The target was a Txe/YoeB family addiction module toxin from Pectinatus frisingensis, the toxic half of a bacterial toxin-antitoxin pair. The binding site spanned a group of strands and neighboring loops and helices, with hydrophobic side chains lying among polar ones. The binder was a 126-residue nanobody, whose three recognition loops are called CDR1, CDR2 and CDR3.

Target sequence: MYKIQCYKKISAAFNKLKGSNKEIQTIIDNLRNDPFADSASYERLLGDLSGYYSLRIGSQHHLIYYILDNKKIVRIVHI

Starting nanobody: QVQLQESGGGLVQAGGSLRLSCAASERIFSAIVMGWFRQGPGKEREFAAAIYSFGDRTYYADSVKGRFTISRDNDKNTVYLQMNSLKPDDTAVYYCAASNNPLDPRYDSPAKYAYWGQGTQVTVSS

Structure prediction before any mutation:
Amino acid sequence: MYKIQCYKKISAAFNKLKGSNKEIQTIIDNLRNDPFADSASYERLLGDLSGYYSLRIGSQHHLIYYILDNKKIVRIVHI
Amino acid sequence: QVQLQESGGGLVQAGGSLRLSCAASERIFSAIVMGWFRQGPGKEREFAAAIYSFGDRTYYADSVKGRFTISRDNDKNTVYLQMNSLKPDDTAVYYCAASNNPLDPRYDSPAKYAYWGQGTQVTVSS
Repeated sequence: MYKIQCYKKISAAFNKLKGSNKEIQTIIDNLRNDPFADSASYERLLGDLSGYYSLRIGSQHHLIYYILDNKKIVRIVHI
Repeated sequence: QVQLQESGGGLVQAGGSLRLSCAASERIFSAIVMGWFRQGPGKEREFAAAIYSFGDRTYYADSVKGRFTISRDNDKNTVYLQMNSLKPDDTAVYYCAASNNPLDPRYDSPAKYAYWGQGTQVTVSS
């Protein structure tokens, strides 16, 4: 299982959204289990944003993160 | 509905400095990239600077590199443009822009940005 971490600058907003939105909580639970699952709908970012992943949440939000696979950490940098 | 509001424009002597600010509206909005564009008299709108909300990624047009500094306060969803060593050629309406789409990497294209401010005039006298 992966540990989910969040940048300090966005942690309050992230925790508020996670607490009020089941879709976000489900996405986080799936990332804990397997961030690379074949059923995952993530996009790998390219070019100047290489090394980050994007998951769409609803119509207007994106969860942006990177993965420290050797430490089993998913680090969220934007929501 | 997101609205962007620029401030800090005005009249300044050549060699002087100004700091522009741009704040997103009261709604909860998390822009992935925010940028500054400018349009001088009789010219097309051109890219000046951009900043992403993550990765410490900033970009500048060659014409402003070394003189302008873009920065961002994510807690306030506000972006700043510190403009130093101003020249008469910097005279323009400066527009703030934002996007929440990470899949378009063209930070220097107006087409990337879905949200625009009304603009603030910067006039640099000789």

Residues were numbered sequentially along each chain, not by an antibody convention. All structures and binding effects were computed, and none was tested experimentally. Substituted residues always belonged to the binder, and their contact partners to the target. Each trial modified the best design so far, and only improvements were kept.

## Trial 1: positions 31 and 52

The first trial changed alanine 31 to lysine in CDR1 and tyrosine 52 to tryptophan in CDR2. Ala31 had grazed the target's His78, and the binder's Tyr52 had rested on Leu49. The variant showed far poorer predicted binding. It could not be placed reliably on the target, perhaps because one or both larger side chains lacked room.

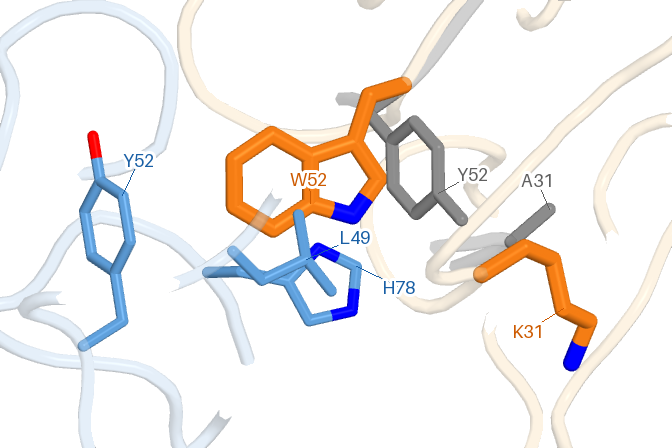
Tyrosine 52 to tryptophan and alanine 31 to lysine, laid onto the earlier pose near target Leu49, Tyr52 and His78, with old side chains gray, new ones orange and target residues blue. Dashes in these pictures mark polar contacts in a single prediction; the description keeps to bonds found in a majority of the models.

## Trial 2: positions 30, 54 and 115

This trial changed serine 30 to asparagine, phenylalanine 54 to tyrosine and tyrosine 115 to histidine. Ser30 had hydrogen-bonded to His78 and the Ile79 backbone, Phe54 had nestled among the target's Leu49, Tyr52, Ile64 and Val77, and Tyr115 in CDR3 had brushed Gln60. Against the starting design, predicted binding was inferior. The pose was uncertain, but an added hydroxyl may have suited Phe54's hydrophobic surroundings poorly.

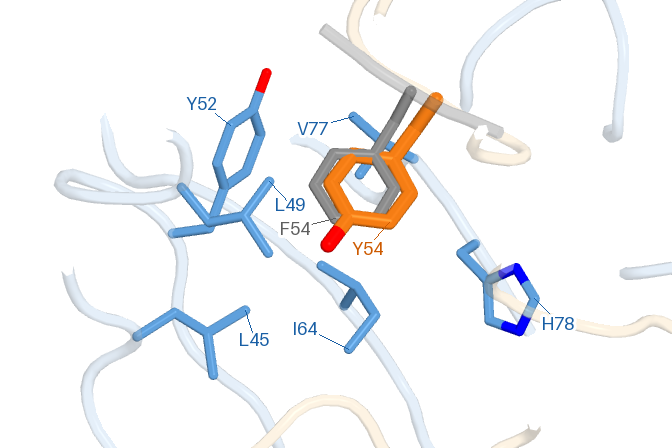
Phenylalanine 54 to tyrosine, with target Leu49, Tyr52, Ile64 and Val77.

## Trial 3: positions 30, 52 and 54

Next came serine 30 to histidine, tyrosine 52 to phenylalanine and phenylalanine 54 to valine. These positions had contacted His78 and Ile79, Leu49, and the hydrophobic patch around Ile64, respectively. The variant was predicted to bind much less strongly. No dependable pose emerged. Valine was possibly too short to cover the patch, although the other substitutions could have contributed.

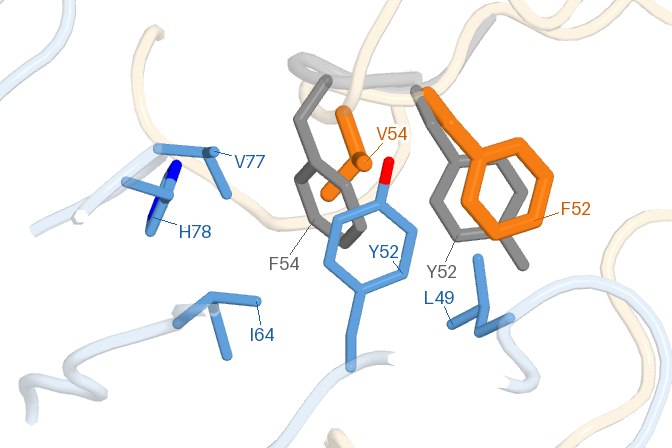
Phenylalanine 54 to valine and tyrosine 52 to phenylalanine, laid onto the earlier pose near target Leu49, Ile64 and Val77.

## Trial 4: positions 103 and 108

Within CDR3, the substitutions were leucine 103 to serine and aspartate 108 to glycine. Leu103 had lain against Glu43, while Asp108 had no lasting contact. Together they pushed predicted binding upward, and both were kept.

Ser103 hydrogen-bonded to Glu43, plausibly because a hydroxyl suits a carboxylate better than a hydrocarbon does. Gly108 stayed clear of the target. CDR1 also changed: Ile28 and Phe29 gained contact with Leu17, and Phe29 with Ile24, while Ser30 lost its side-chain hydrogen bonds. Neither substitution could be credited alone.

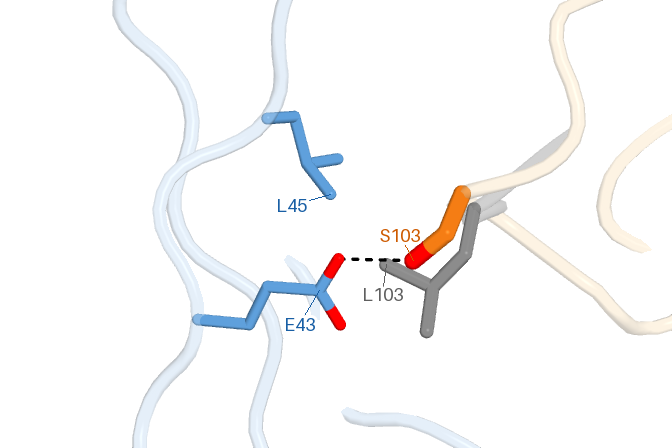
Leucine 103 to serine, with target Glu43 and Leu45.

## Trial 5: positions 29, 54 and 100

This variant combined phenylalanine 29 to tyrosine, phenylalanine 54 to lysine and asparagine 100 to isoleucine. Phe29 had sat among Leu17, Ile24, Ile57, His61 and Ile79, and Phe54 in its own patch. Asn100 had hydrogen-bonded to the Gln60 backbone and, through its main chain, to His62. Predicted binding was far poorer, and the pose was unresolved. Burying lysine's charge was a likely cost, and isoleucine could not supply a side-chain hydrogen bond.

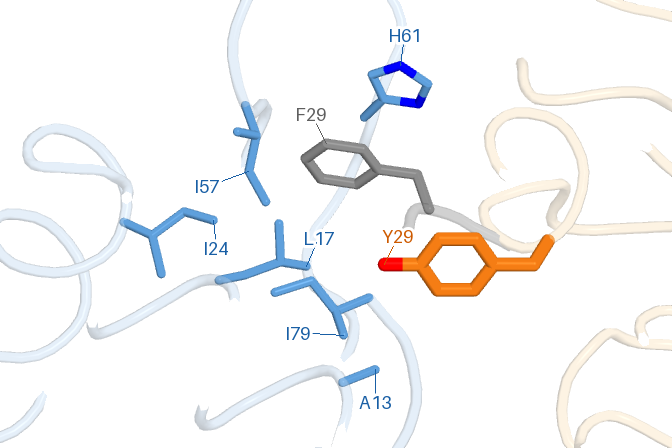
Phenylalanine 29 to tyrosine, laid onto the earlier pose near target Leu17, Ile24, Ile57, His61 and Ile79.

## Trial 6: positions 59 and 100

Here the substitutions were tyrosine 59 to aspartate and asparagine 100 to glycine. Tyr59 in CDR2 had leaned on and hydrogen-bonded to Asp48, and Asn100 had bonded to Gln60 and His62. Beside the best design so far, modeled binding was greatly inferior, with no trustworthy placement. Aspartate may have repelled Asp48, while glycine removed an amide and probably loosened CDR3.

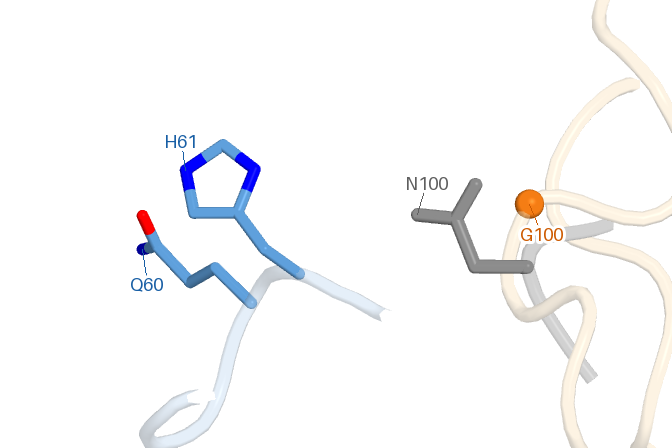
Asparagine 100 to glycine, with target Gln60 and His61.

## Trial 7: positions 54, 55 and 59

CDR2 received phenylalanine 54 to tyrosine, glycine 55 to proline and tyrosine 59 to glutamate. Phe54 had covered the hydrophobic patch, Gly55 had skimmed the target's Tyr52, and Tyr59 had bonded to Asp48. The variant was expected to bind far less strongly. Its position was uncertain. Besides the added hydroxyl, possible causes were proline straining the loop and another acid facing Asp48.

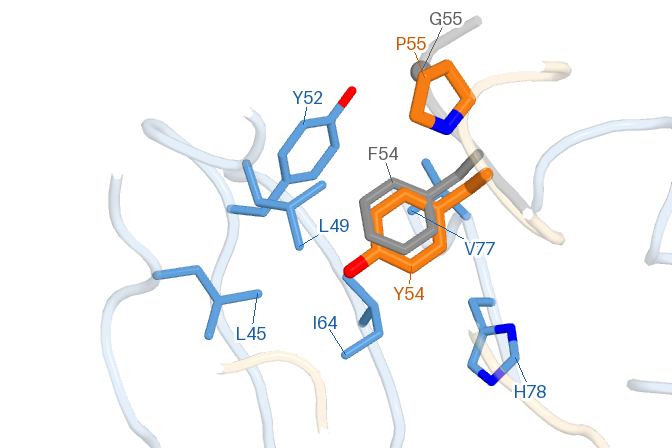
Phenylalanine 54 to tyrosine and glycine 55 to proline, with target Leu49, Tyr52, Ile64 and Val77.

## Trial 8: positions 29, 52 and 102

This trial changed phenylalanine 29 to threonine, tyrosine 52 to valine and proline 102 to glycine. Phe29 had occupied the patch around Leu17 and Ile79, the binder's Tyr52 had met Leu49, and Pro102 had touched Leu45, His62 and Ile64. The substitutions drove predicted binding sharply downward, leaving no credible pose. Each shrank a contacting residue, so lost nonpolar surface was a reasonable explanation.

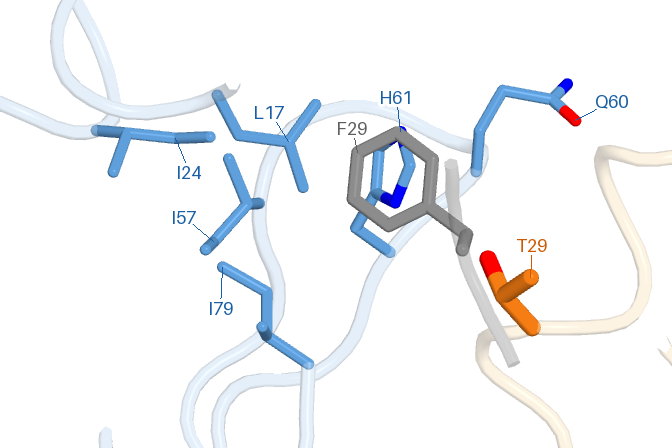
Phenylalanine 29 to threonine, with target Leu17, Ile24, Ile57, His61 and Ile79.

## Trial 9: positions 54, 103 and 115

The next variant carried phenylalanine 54 to tyrosine, serine 103 to asparagine and tyrosine 115 to isoleucine. Phe54 had lain in its patch, while Ser103 and Tyr115 had hydrogen-bonded to Glu43 and Gln60, respectively. It showed much poorer computed binding. Without a reliable structure, the effect of the hydroxyl at 54 could not be separated from that of disturbing those bonds.

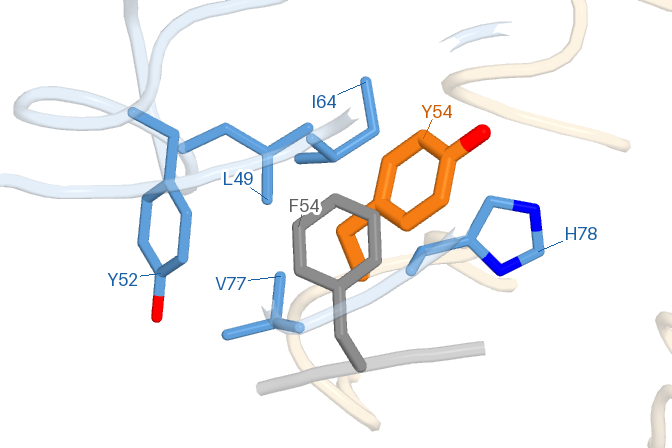
Phenylalanine 54 to tyrosine, with target Leu49, Tyr52, Ile64, Val77 and His78.

## Trial 10: positions 29, 54 and 100

The substitutions were phenylalanine 29 to isoleucine, phenylalanine 54 to tyrosine and asparagine 100 to alanine. The rings had occupied separate hydrophobic patches, and Asn100 had bonded to Gln60 and His62. Compared with the best design so far, predicted binding was far inferior, and the pose was indeterminate. Tyrosine at 54 had repeatedly accompanied a decline, suggesting a poor fit, although it was never tried alone.

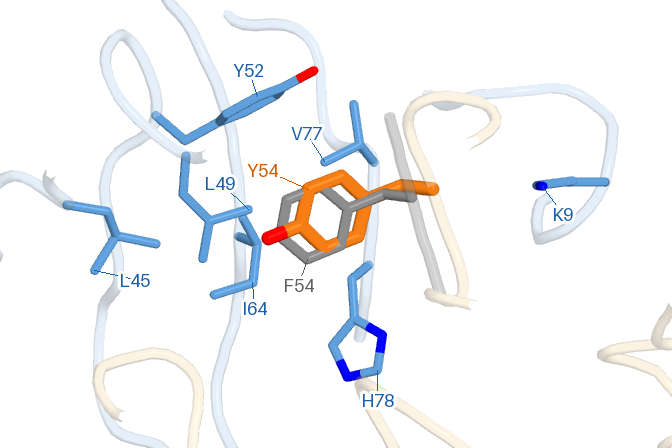
Phenylalanine 54 to tyrosine, with target Leu45, Leu49, Tyr52, Ile64 and Val77.

## Trial 11: positions 28, 29 and 31

CDR1 received isoleucine 28 to leucine, phenylalanine 29 to tyrosine and alanine 31 to proline. Ile28 had touched Leu17, Phe29 had filled the adjoining patch, and Ala31 had grazed His78. The variant was predicted to bind more strongly, and all three substitutions were carried forward.

Leu28 reached Lys16 as well as Leu17. Tyr29 kept the ring's contacts except Ile24, Pro31 still only brushed His78, and the binder's Ile32 traded His62 for Ile64. Broader helix coverage or a stiffer loop may have helped. Since tyrosine was tolerated at 29, the decline in trial 5 probably arose at 54 or 100.

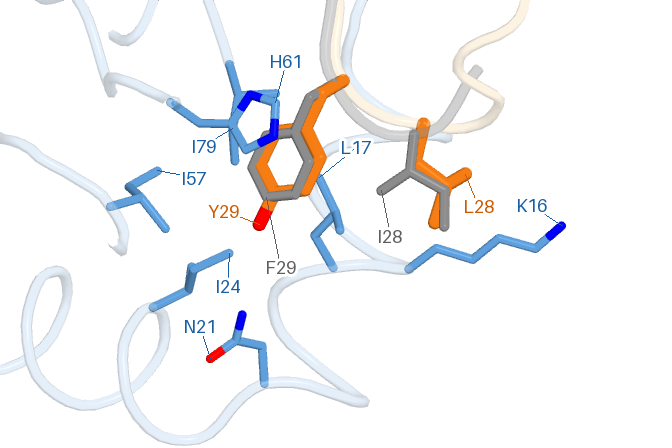
Phenylalanine 29 to tyrosine and isoleucine 28 to leucine, with target Lys16, Leu17, Asn21, Ile57 and Ile79.

## Trial 12: positions 29, 30 and 102

This trial changed tyrosine 29 to asparagine, serine 30 to leucine and proline 102 to valine. Tyr29 had met Leu17, Ile57, His61 and Ile79, Ser30's backbone had bonded to His78 and Ile79, and Pro102 had touched Leu45, His62 and Ile64. Predicted binding fell steeply, and no convincing complex was obtained. Asparagine probably covered the hydrophobic patch poorly, and leucine may have crowded the backbone pairing.

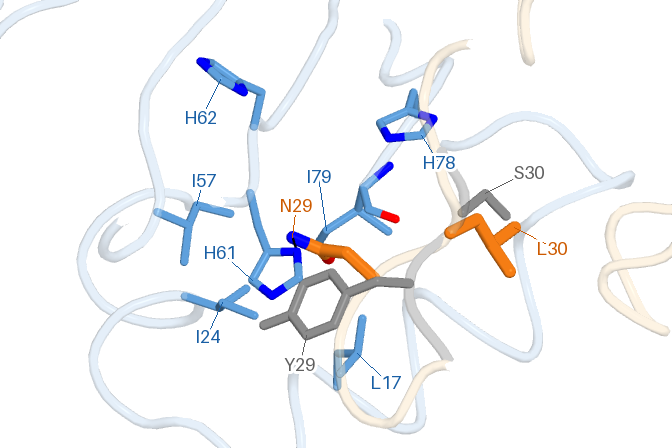
Tyrosine 29 to asparagine and serine 30 to leucine, with target Leu17, Ile57, His61, His78 and Ile79.

## Trial 13: positions 31, 52 and 59

Next came proline 31 to asparagine, tyrosine 52 to methionine and tyrosine 59 to asparagine. Pro31 had skimmed His78, the binder's Tyr52 had rested on Leu49, and Tyr59 had bonded to Asp48. The variant showed far poorer predicted binding and could not be positioned with confidence. The replacements may have lacked the tyrosines' shape and reach toward this target loop.

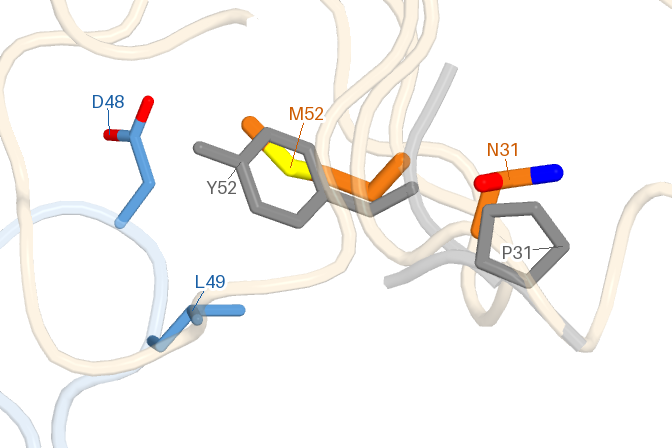
Tyrosine 52 to methionine and proline 31 to asparagine, with target Asp48 and Leu49.

## Trial 14: positions 56, 105 and 112

The substitutions were aspartate 56 to glycine in CDR2, with proline 105 to leucine and lysine 112 to glutamate in CDR3. None of the old residues had persistently touched the target. Set against the best design so far, modeled binding was superior, and all three were kept.

The new residues made no lasting contacts either, so the effect was presumably indirect, perhaps through loop shape. In the binder, Phe54 gained Leu45, Arg57 settled against Asp48, and Asp104 hydrogen-bonded to the Asp48 backbone. Pro102 lost Ile64, and Ser103 lost its bond to Glu43, which therefore appeared dispensable.

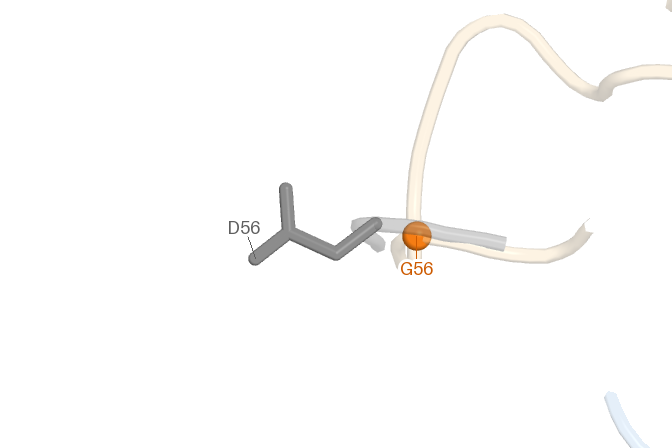
Aspartate 56 to glycine, with no target residue close enough to be drawn.

## Trial 15: positions 57, 102 and 104

This variant combined arginine 57 to lysine, proline 102 to leucine and aspartate 104 to glutamine. Arg57 and Asp104 had both bonded to the Asp48 backbone, with Asp104 also touching Leu49 and lying near Asp48's like charge. Pro102 had met Leu45 and His62. The variant was expected to bind less strongly.

Lys57 preserved arginine's contacts, Leu102 exchanged Leu45 for Ile64, and Gln104 disengaged. Ser30 also lost its backbone bond to His78. These losses may have outweighed any relief from charge repulsion.

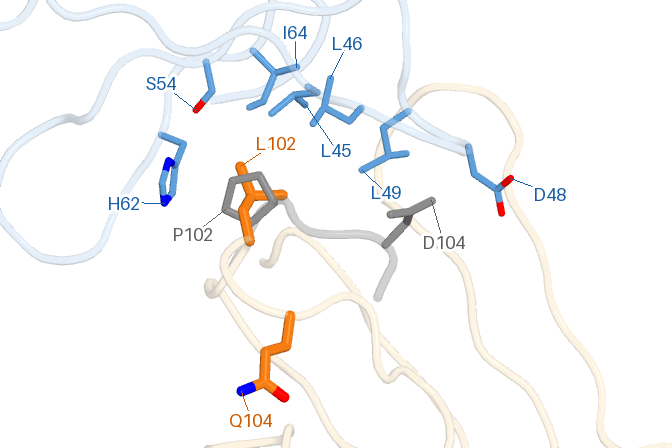
Proline 102 to leucine and aspartate 104 to glutamine, with target Leu45, Asp48, Leu49, His62 and Ile64.

## Trial 16: positions 28 and 59

This trial changed leucine 28 to asparagine and tyrosine 59 to aspartate. Leu28 had lain along Ala13, Lys16 and Leu17, and Tyr59 had bonded to Asp48. The pair pushed predicted binding far downward. Asn28 lost Ala13, Asp59 made no stable contact, and the binder's Tyr29 lost Ile57. A polar amide probably suited the helix poorly, and aspartate seemed too short and wrongly charged for Asp48.

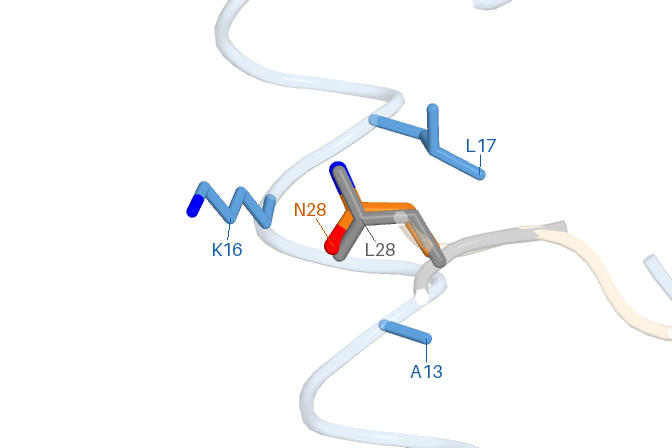
Leucine 28 to asparagine, with target Ala13, Lys16 and Leu17.

## Trial 17: positions 28, 30 and 53

Here the substitutions were leucine 28 to tryptophan, serine 30 to methionine and serine 53 to tyrosine. Leu28 had rested on the helix, Ser30 had bonded to His78 and Ile79, and Ser53 had bonded to His78. Predicted binding was much poorer, with no well-defined pose. Every replacement was larger, making crowding a plausible cause.

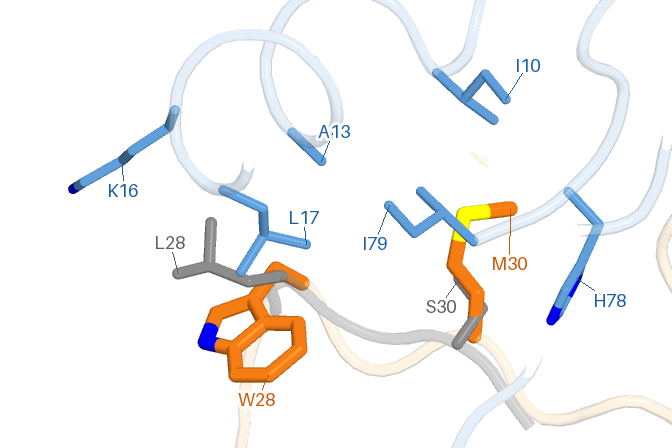
Leucine 28 to tryptophan and serine 30 to methionine, laid onto the earlier pose near target Lys16, Leu17, His78 and Ile79.

## Trial 18: positions 53 and 101

This trial changed serine 53 to threonine and asparagine 101 to threonine. Ser53 had hydrogen-bonded to His78, whereas Asn101 had no regular partner. Relative to the best design so far, computed binding was inferior. Thr53 kept the bond and also pressed against His78, while Thr101 remained out of contact. The contacts did not explain the decline.

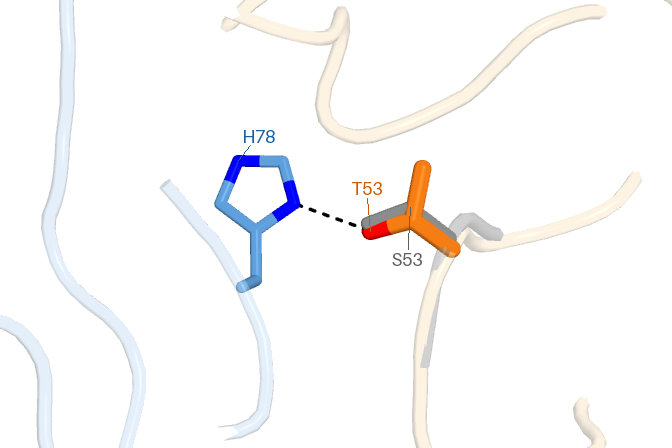
Serine 53 to threonine, with target His78.

## What the predictions favored

The best design overall came from trial 14 and included the substitutions from trials 4 and 11. It had a confidently modeled interface and was predicted to bind far better than the starting nanobody.

Final sequence: QVQLQESGGGLVQAGGSLRLSCAASERLYSPIVMGWFRQGPGKEREFAAAIYSFGGRTYYADSVKGRFTISRDNDKNTVYLQMNSLKPDDTAVYYCAASNNPSDLRYGSPAEYAYWGQGTQVTVSS

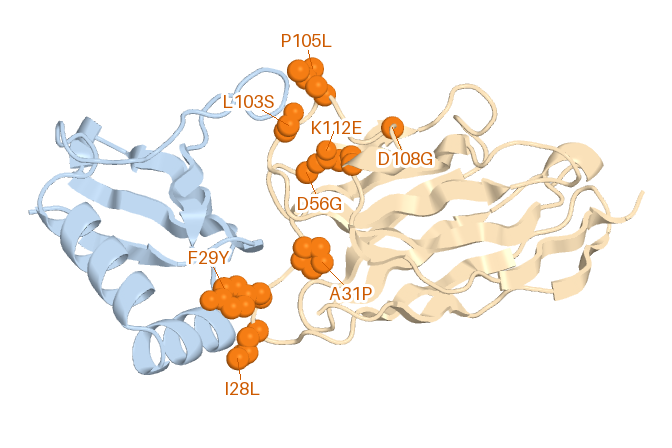
The final complex, with the target pale blue, the binder pale orange and side chains differing from the start as orange spheres.

Because substitutions came in groups, the preferences at single positions remained inferences. In CDR1, the predictions favored leucine at 28 against the target's helix and an aromatic ring at 29, where tyrosine covered Leu17, Ile57, His61 and Ile79 and finally also hydrogen-bonded to Asn21. They favored a small serine at 30, whose backbone bonded to His78 and Ile79, with the binder's Ile32 packed nearby.

In CDR2, they favored phenylalanine at 54 in the patch around Leu49, Ile64 and Val77, tyrosine at 52 on Leu49, and serine at 53 beside His78. The target's Asp48 was served by hydrogen bonds from Arg57, Tyr59 and CDR3's Asp104. Elsewhere in CDR3, the models favored asparagine at 100 for Gln60 and His62, and proline at 102 against Leu45 and His62.

The predictions argued against bulk at 30 or 53, acids at 59, smaller or nonaromatic residues at 29, and polar or shortened side chains at 54. They favored preserving these anchors while adjusting the loop residues around them.